# Tuning a minibinder against an Imm33 domain-containing protein

The target is an immunity protein Imm33 domain-containing protein from Paraburkholderia, possibly just one domain of it: MSRENHPDDAMRTVCARFGATFAGCDMSLKVGISRNVGEGVRPIHGIRLEPEGDTCGWYIWAGEFRDDLDFFVPLHAAHLHQWAPLVVPYLGLARGWRFLITETYEDVWLDPQPPF

The starting design is a 71-residue minibinder: MKEFLKKLLEELRKKFHGPAVKVRKISDSISEEELLRIILSKINAYNSPIRILIKIARDKFASGKFKDVDQ

Predicted starting complex, target first:
């Protein structure tokens, strides 16, 4: 019963749980990410915008958002398995969706102000 | 104190998320400290110019000025 798309199974489960259309995520593309996500800082936020260039549209940060112009740096989405495997099931959400998660807290919603 | 923090978090969700999705999960093991961090993080994110910084990041990614962190 093994499937090649294990991340897709988890992503579909999350989308179904929140009544969201499954968009999927090409894990070979990049996300914008704050460095402290890889350091275990919590909570982790994400927002998905329209994909552009070599990004899948996700912007992910941890803890407090800072107005540092270098706050987001690019990371291949596939490397989130190492950086923060907790976020991977949420990557299938469509543009406009957001999450805020920890190991003990889960909040997923459609942004009332659409991205760009 | 924990019950107060959960109540405050729900009020913030109504304010920040609007009427859309109401499903969320809070583990019974969540601590007051973690609830406070989540609340402060939501307030911080709501008050922050996240869309502007994302636009700046997109421009910098396209220009080649940012190095991939996985190098």
């Amino acid at each position: 019963m093994s499937r090649e798309n294990h991340p897709d199974d988890a992503m579909r489960t999350v989308c179904a749980r929140f009544g969201a259309t499954f968009a999927g995520c090409d894990m070979s593309l990049k996300v914008g990410i704050s460095r402290n996500v890889g350091e275990g800082v919590r909570p982790i936020h994400g927002i998905r915008l329209e994909p552009e260039g070599d990004t899948c549209g996700w912007y992910i940060w941890a803890g407090e958002f800072r107005d540092d112009l270098d706050f987001f740096v690019p990371l291949h989405a596939a490397h989130l398995h190492q950086w923060a495997p907790l976020v991977v099931p949420y990557l299938g959400l469509a543009r406009g969706w957001r999450f805020l998660i920890t190991e003990t807290y889960e909040d997923v919603w459609l942004d009332p102000q659409p991205p760009f | 104190m924990k019950e107060f923090l959960k109540k405050l978090l729900e009020e913030l969700r109504k304010k920040f998320h609007g009427p859309a999705v109401k499903v969320r999960k809070i583990s019974d093991s969540i601590s007051e400290e973690e609830l406070l961090r989540i609340i402060l993080s939501k307030i911080n994110a709501y008050n922050s110019p996240i869309r502007i910084l994302i636009k700046i990041a997109r421009d910098k990614f396209a220009s080649g000025k940012f190095k991939d962190v996985d190098q």

The site spans several faces of the target. The binder's first helix and following loop lie along target residues T104 to W109. Its second helix meets P43, H45 and L100, its third covers a largely nonpolar surface including L49, W61, F65 and F72, and its tail reaches V73 to W83.

All structures and effects described here are computed predictions, with the interface assessed in a model rather than measured. Each step mutates the current lead, the best design so far. Mutations are always in the binder, and the residues they contact are the target's.

## Step 1: P49F

P49F is predicted to weaken binding. The loop proline just before helix 3 only grazes target F65, whereas phenylalanine packs against F65 and D67. However, binder S41 loses its hydrogen bonds to target H45 and G63. The larger, less constrained residue may shift the neighboring helix, offsetting the added contact.

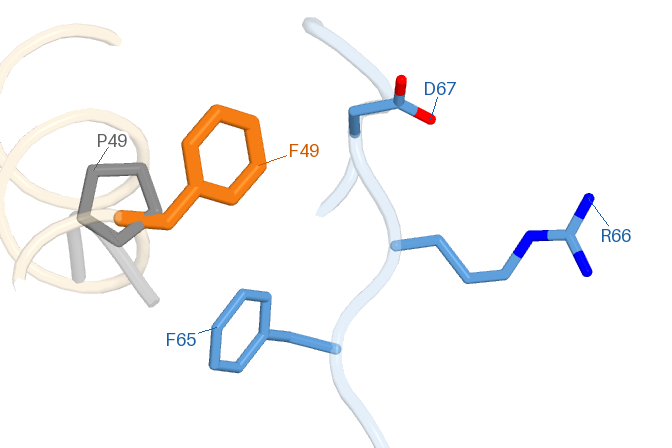
P49F beside target F65, R66 and D67, with the old side chain gray, the new one orange and target residues blue. These views use one predicted model apiece and draw its polar contacts as dashes; the description keeps to bonds found in a majority of the models.

## Step 2: R13A+R24G+K25L

With R13A+R24G+K25L, predicted binding is greatly reduced. In the current lead, R13 of helix 1 forms a salt bridge with target D107, loop residue R24 lies against Y105 and D107, and K25 makes a backbone hydrogen bond with E106. The variant cannot be placed reliably on the target. Stripping side chains from this patch while loosening the loop with glycine is a plausible cause.

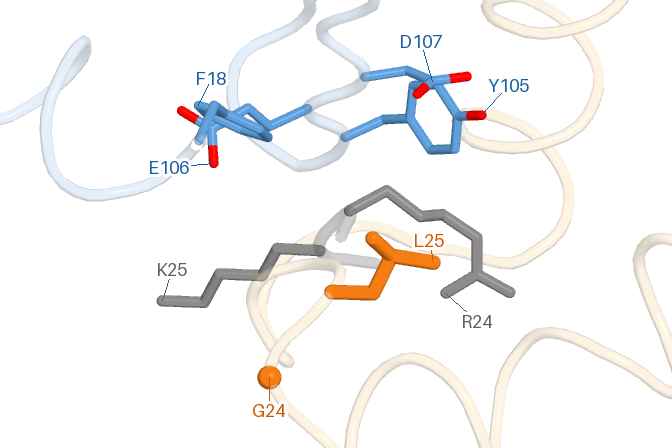
K25L and R24G near target Y105, E106 and D107, with the variant laid onto the earlier design's pose.

## Step 3: N44A+I50L+K60A

The N44A+I50L+K60A variant is predicted to bind more weakly. In helix 3, L50 keeps isoleucine's contacts with target W61 and F65 and adds F72. Neither alanine holds a steady contact, so N44's hydrogen bond to the F65 backbone disappears, as do K60's bond to the L69 backbone and salt bridge with target D70. These polar losses probably outweigh the extra packing.

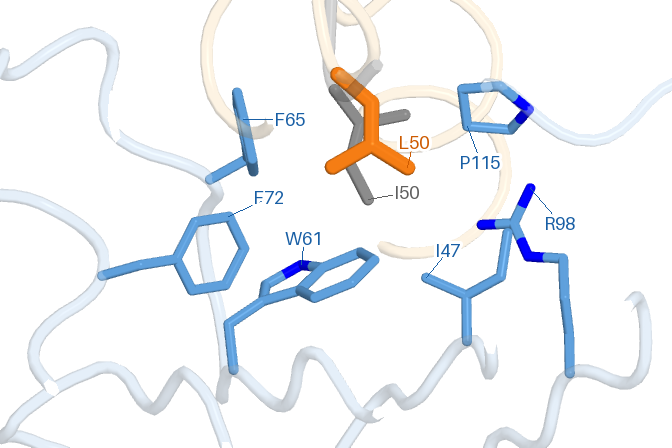
I50L among target W61, F65 and F72.

## Step 4: R51F

R51F is predicted to strengthen binding. The helix 3 arginine forms a salt bridge with target D111; phenylalanine gives this up and settles against I47, L49 and P115. Covering these nonpolar side chains with a ring appears to be worth more than the charge pair. The variant becomes the current lead.

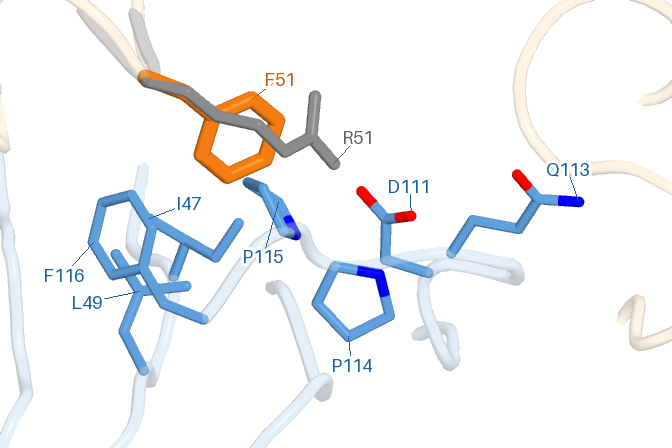
R51F with target I47, L49, D111 and P115.

## Step 5: R13K+V69I

R13K+V69I is expected to give a weaker binder. Lysine loses arginine's salt bridge with target D107 and makes only glancing contact there. In the tail, I69 preserves valine's packing on V73, L75 and W83 and its backbone bond with P74, and also reaches R35. The lost salt bridge is the likelier cause, although this pair cannot establish that.

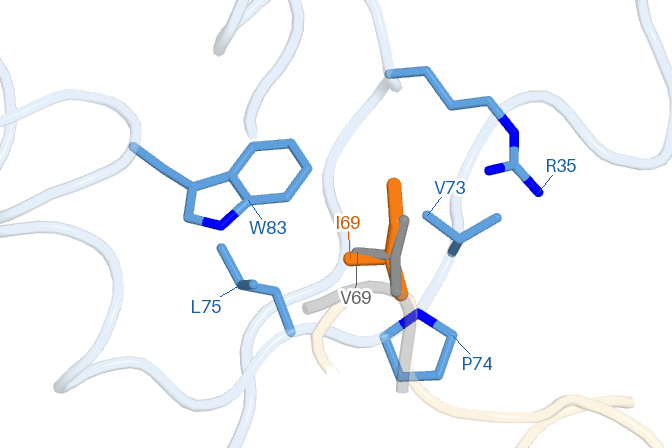
V69I near target R35, V73, L75 and W83.

## Step 6: D70W

D70W is predicted to weaken binding sharply. The tail aspartate rests on target L75 and, in the starting model, also hydrogen-bonds to H76 and H79. Tryptophan touches L75 and W83, but binder F66 and V69 lose their contacts with target V73 and L75, respectively. The bulky ring seems to disturb the rest of the tail.

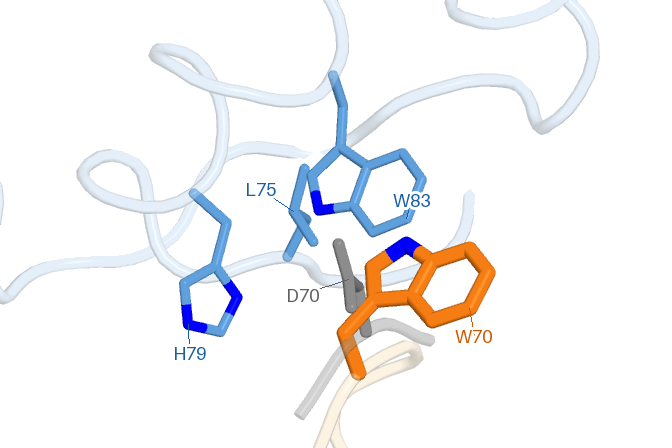
D70W beside target L75, H79 and W83.

## Step 7: S41Q+S48V+K67F

Predicted binding is much reduced by S41Q+S48V+K67F, and no dependable bound arrangement emerges. In the current lead, S41 of helix 2 sits against target P43 and hydrogen-bonds to H45 and the G63 backbone. Loop residue S48 rests on F65, and K67 just brushes P74. Glutamine may be too long for the space at position 41, but any of the three mutations could contribute.

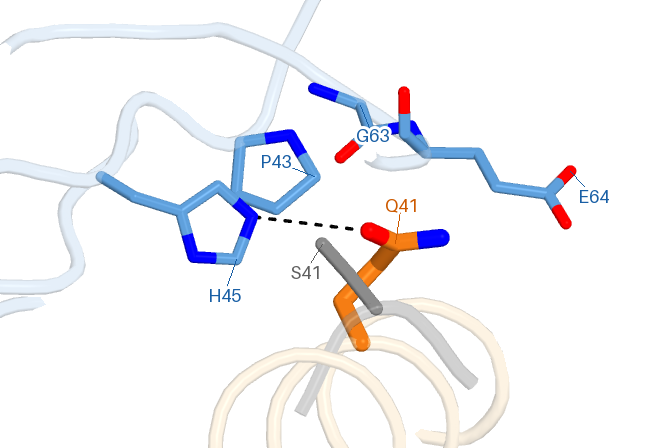
S41Q among target P43, H45, G63 and E64.

## Step 8: N44S+A45L+F51H

The N44S+A45L+F51H variant is expected to be a far weaker binder. In helix 2, serine loses N44's hydrogen bond to the target F65 backbone, while L45 presses on H45 and W61, which alanine scarcely reaches. The more polar H51 retains only P115 of phenylalanine's three partners. Binder S41 also loses both hydrogen bonds, so the damage probably has several sources.

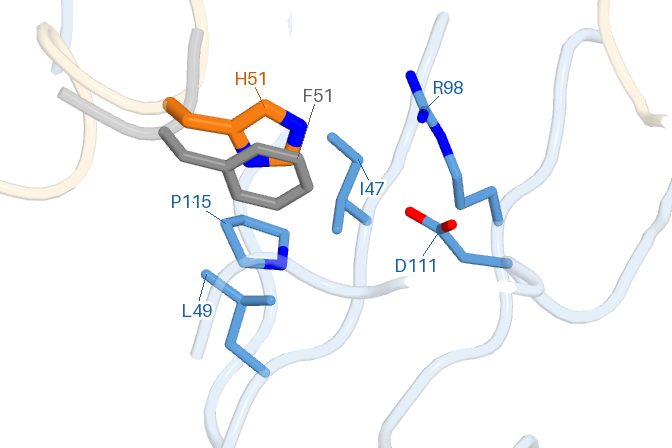
F51H near target I47, L49 and P115.

## Step 9: A45E+K55R

A45E+K55R is predicted to weaken binding. E45 packs against target W61 and forms a salt bridge with R98, while R55 in helix 3 lies on F116 as lysine does. Elsewhere, binder S41 loses both hydrogen bonds and binder R58 loses its bond to target Y59. The new charge pair apparently does not make up for these changes.

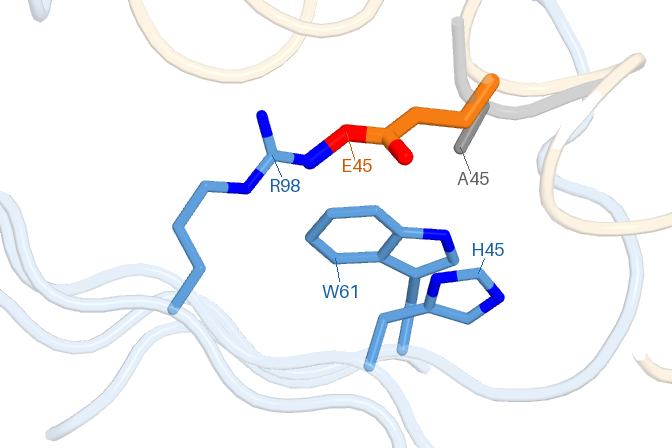
A45E with target H45, W61 and R98.

## Step 10: I50L+F66I+D68A

The I50L+F66I+D68A variant is predicted to bind more tightly. L50 again adds target F72 to its contacts with W61 and F65. In the tail, I66 keeps P74 but releases target D70 and V73, and A68 trades a salt bridge with K30 and a hydrogen bond to H76 for packing on P74.

Leucine's fit among the aromatic rings may help, this time with binder N44 and K60 intact, but no mutation can be credited individually. All three pass into the current lead.

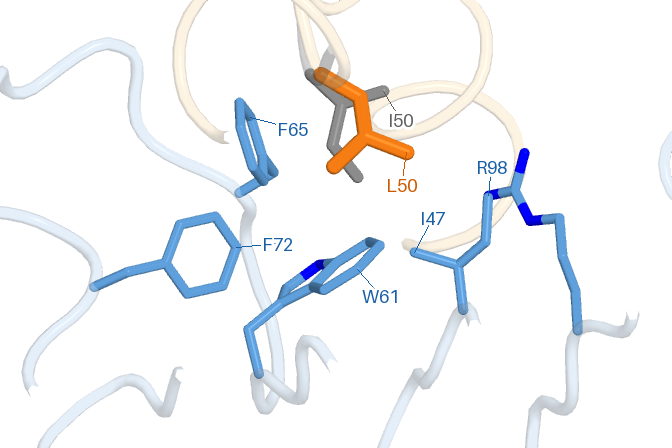
I50L beside target W61, F65 and F72.

## Step 11: E34A+R37Y+D70E

With E34A+R37Y+D70E, predicted binding is reduced. In helix 2, Y37 packs against target P43, which arginine hardly reaches, but A34 loses glutamate's hydrogen bonds to T102 and T104. E70 fails to keep aspartate's bonds to H76 and H79, suggesting that length matters as well as charge. The salt bridge from binder R13 to target D107 also disappears.

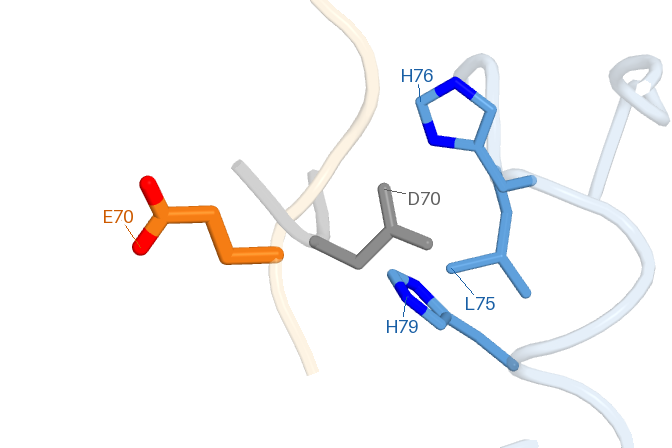
D70E near target L75, H76 and H79.

## Step 12: V23L+I56V

V23L+I56V leaves predicted binding essentially unchanged. Loop position 23 only skims target F18 with either side chain, and V56 in helix 3 sits somewhat more closely against L69 than isoleucine does. These conservative swaps at the rim seem to matter little, and neither is kept.

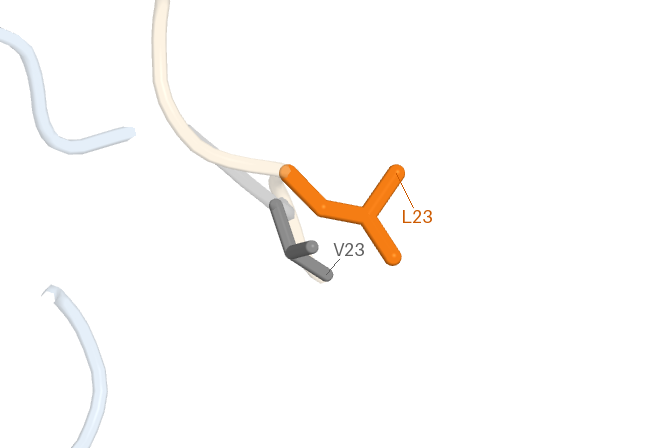
V23L, with no target residue close enough to be drawn.

## Step 13: H17N+R24Q

H17N+R24Q is predicted to strengthen binding. N17 in helix 1 retains histidine's contact with target W109 and adds a hydrogen bond to D107. Q24 gives up arginine's packing on D107 but stays against Y105 and now hydrogen-bonds to it. Neutral amides, which both donate and accept hydrogen bonds, appear to suit this strand, though their separate contributions are unknown. Both join the current lead.

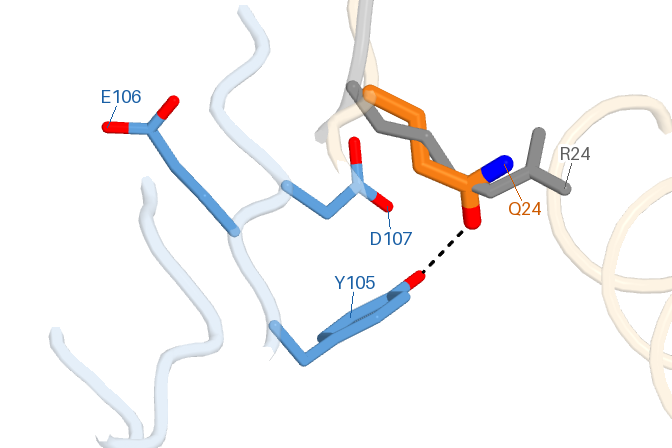
R24Q beside target Y105, E106 and D107.

## Step 14: N17H+S48P+R58L

The N17H+S48P+R58L variant is predicted to bind far more weakly. Restoring histidine removes the hydrogen bond to target D107, and P48 loses serine's contact with F65. In helix 3, L58 gives up arginine's salt bridge with E52 and its packing on F116, leaving a nonpolar group against an acid. Losses at three separate places probably add up.

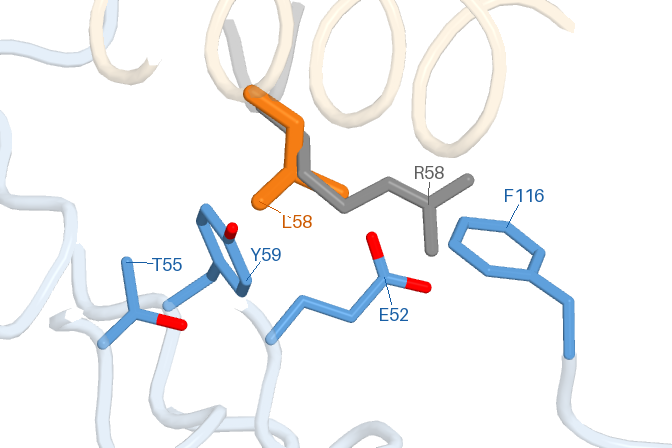
R58L near target E52, Y59 and F116.

## Step 15: R13K+K55R

Predicted binding is reduced with R13K+K55R. K13 still touches target D107 but forms no salt bridge, while R55 keeps lysine's contact with F116. Both swaps preserve charge, and the clearer change in contacts is at position 13.

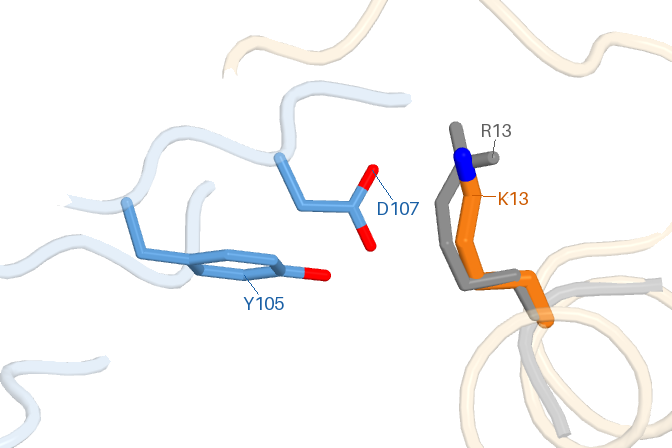
R13K beside target Y105 and D107.

## Step 16: R13K

R13K alone is predicted to weaken binding. Again the salt bridge with target D107 is lost while the packing remains. This isolates a mutation shared by steps 5 and 15 and could account for both results. Positive charge appears insufficient here: arginine's longer reach and forked guanidinium group probably meet the carboxylate better.

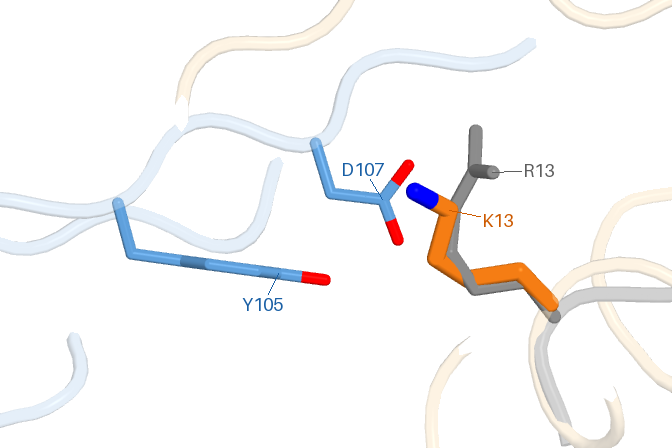
The single mutation R13K with target Y105 and D107.

## Step 17: E34P+N44H+V69I

E34P+N44H+V69I is expected to give a much weaker binder. Proline removes the hydrogen bonds to target T102 and T104, and nearby binder S27 loses its backbone bond to T104. H44 keeps the bond to the F65 backbone but no longer packs on E64, while I69 reproduces valine's contacts. Proline, which can also distort helix 2, is the likeliest cause, though it is not tested alone.

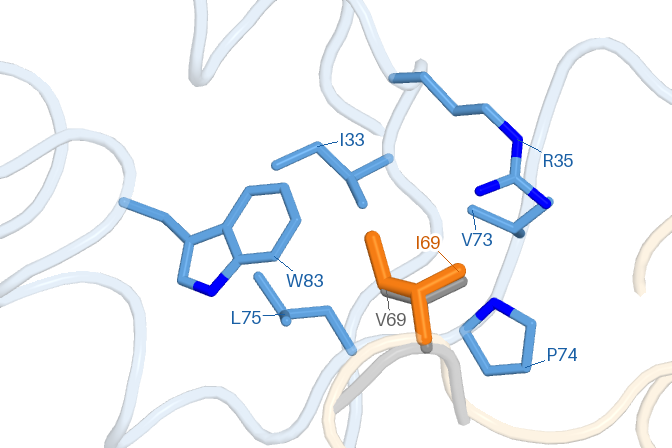
V69I among target V73, P74, L75 and W83.

## Step 18: A45E

With A45E alone, predicted binding is about the same. As in step 9, glutamate gains packing on target W61 and a salt bridge with R98. Meanwhile, binder K42 loses its salt bridge with target D107, and binder S41 its bond to the target G63 backbone. Gains and losses seem to cancel, and the current lead keeps alanine.

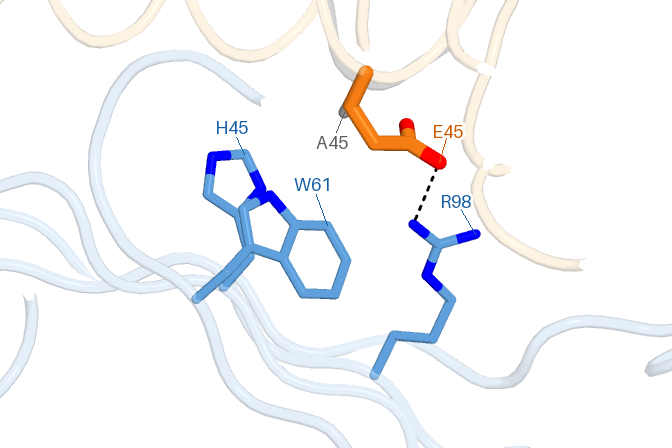
The single mutation A45E near target H45, W61 and R98.

## Step 19: K55R

K55R leaves predicted binding roughly unchanged and is not kept. Arginine touches target F116 more lightly than lysine does and finds no new partner. This supports R13K as the cause of the decline in step 15. Neither mutation from step 9 is harmful alone in this later design, so that result may reflect their combination or the earlier background.

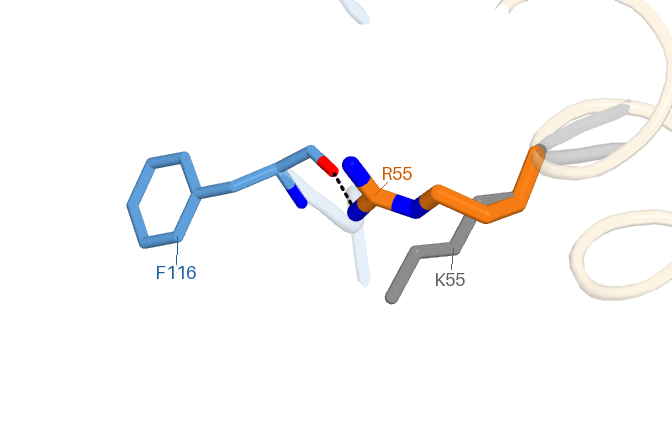
K55R beside target F116.

## The resulting design

The best design is the one from step 13: MKEFLKKLLEELRKKFNGPAVKVQKISDSISEEELLRIILSKINAYNSPLFILIKIARDKFASGKIKAVDQ

It carries H17N, R24Q, I50L, R51F, F66I and D68A. Its interface is modelled with confidence, and it is predicted to bind far more tightly than the starting design.

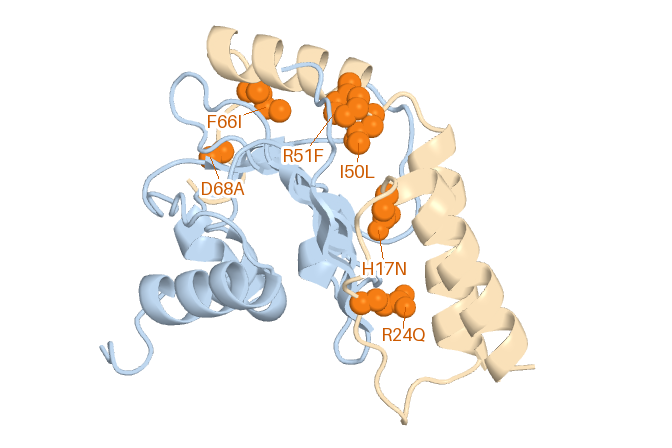
The final complex, with the target pale blue, the binder pale orange and side chains that differ from the start as orange spheres.

## What this target wants from a binder

The predictions favor a nonpolar face on helix 3. Phenylalanine at binder position 51, against target I47, L49 and P115, is the one improvement shown in isolation. Beside it, binder L50, L53, I54, A57 and F61 cover the surface around target W61, F65 and F72. In the tail, binder I66, A68 and V69 pack along target V73 to L75.

Around this core, the predictions favor polar side chains of the right length. The firmest case is arginine at binder position 13, paired with target D107. Amides at 17 and 24 are favored as a pair, bonding to target D107 and Y105. Evidence mostly from combined mutations supports keeping binder E34 for target T102 and T104, S41 for H45, N44 for the F65 backbone and R58 for E52. It likewise supports binder K60 for target D70, and binder D70 for target H76 and H79.

The predictions argue against lysine at binder position 13, bulky aromatics at 49 or 70 and, less certainly, proline at 34 or a larger residue at 41. Conservative swaps at 23, 55 and 56 offer little, as does an added salt bridge from 45. A new contact is best judged together with the existing ones it displaces.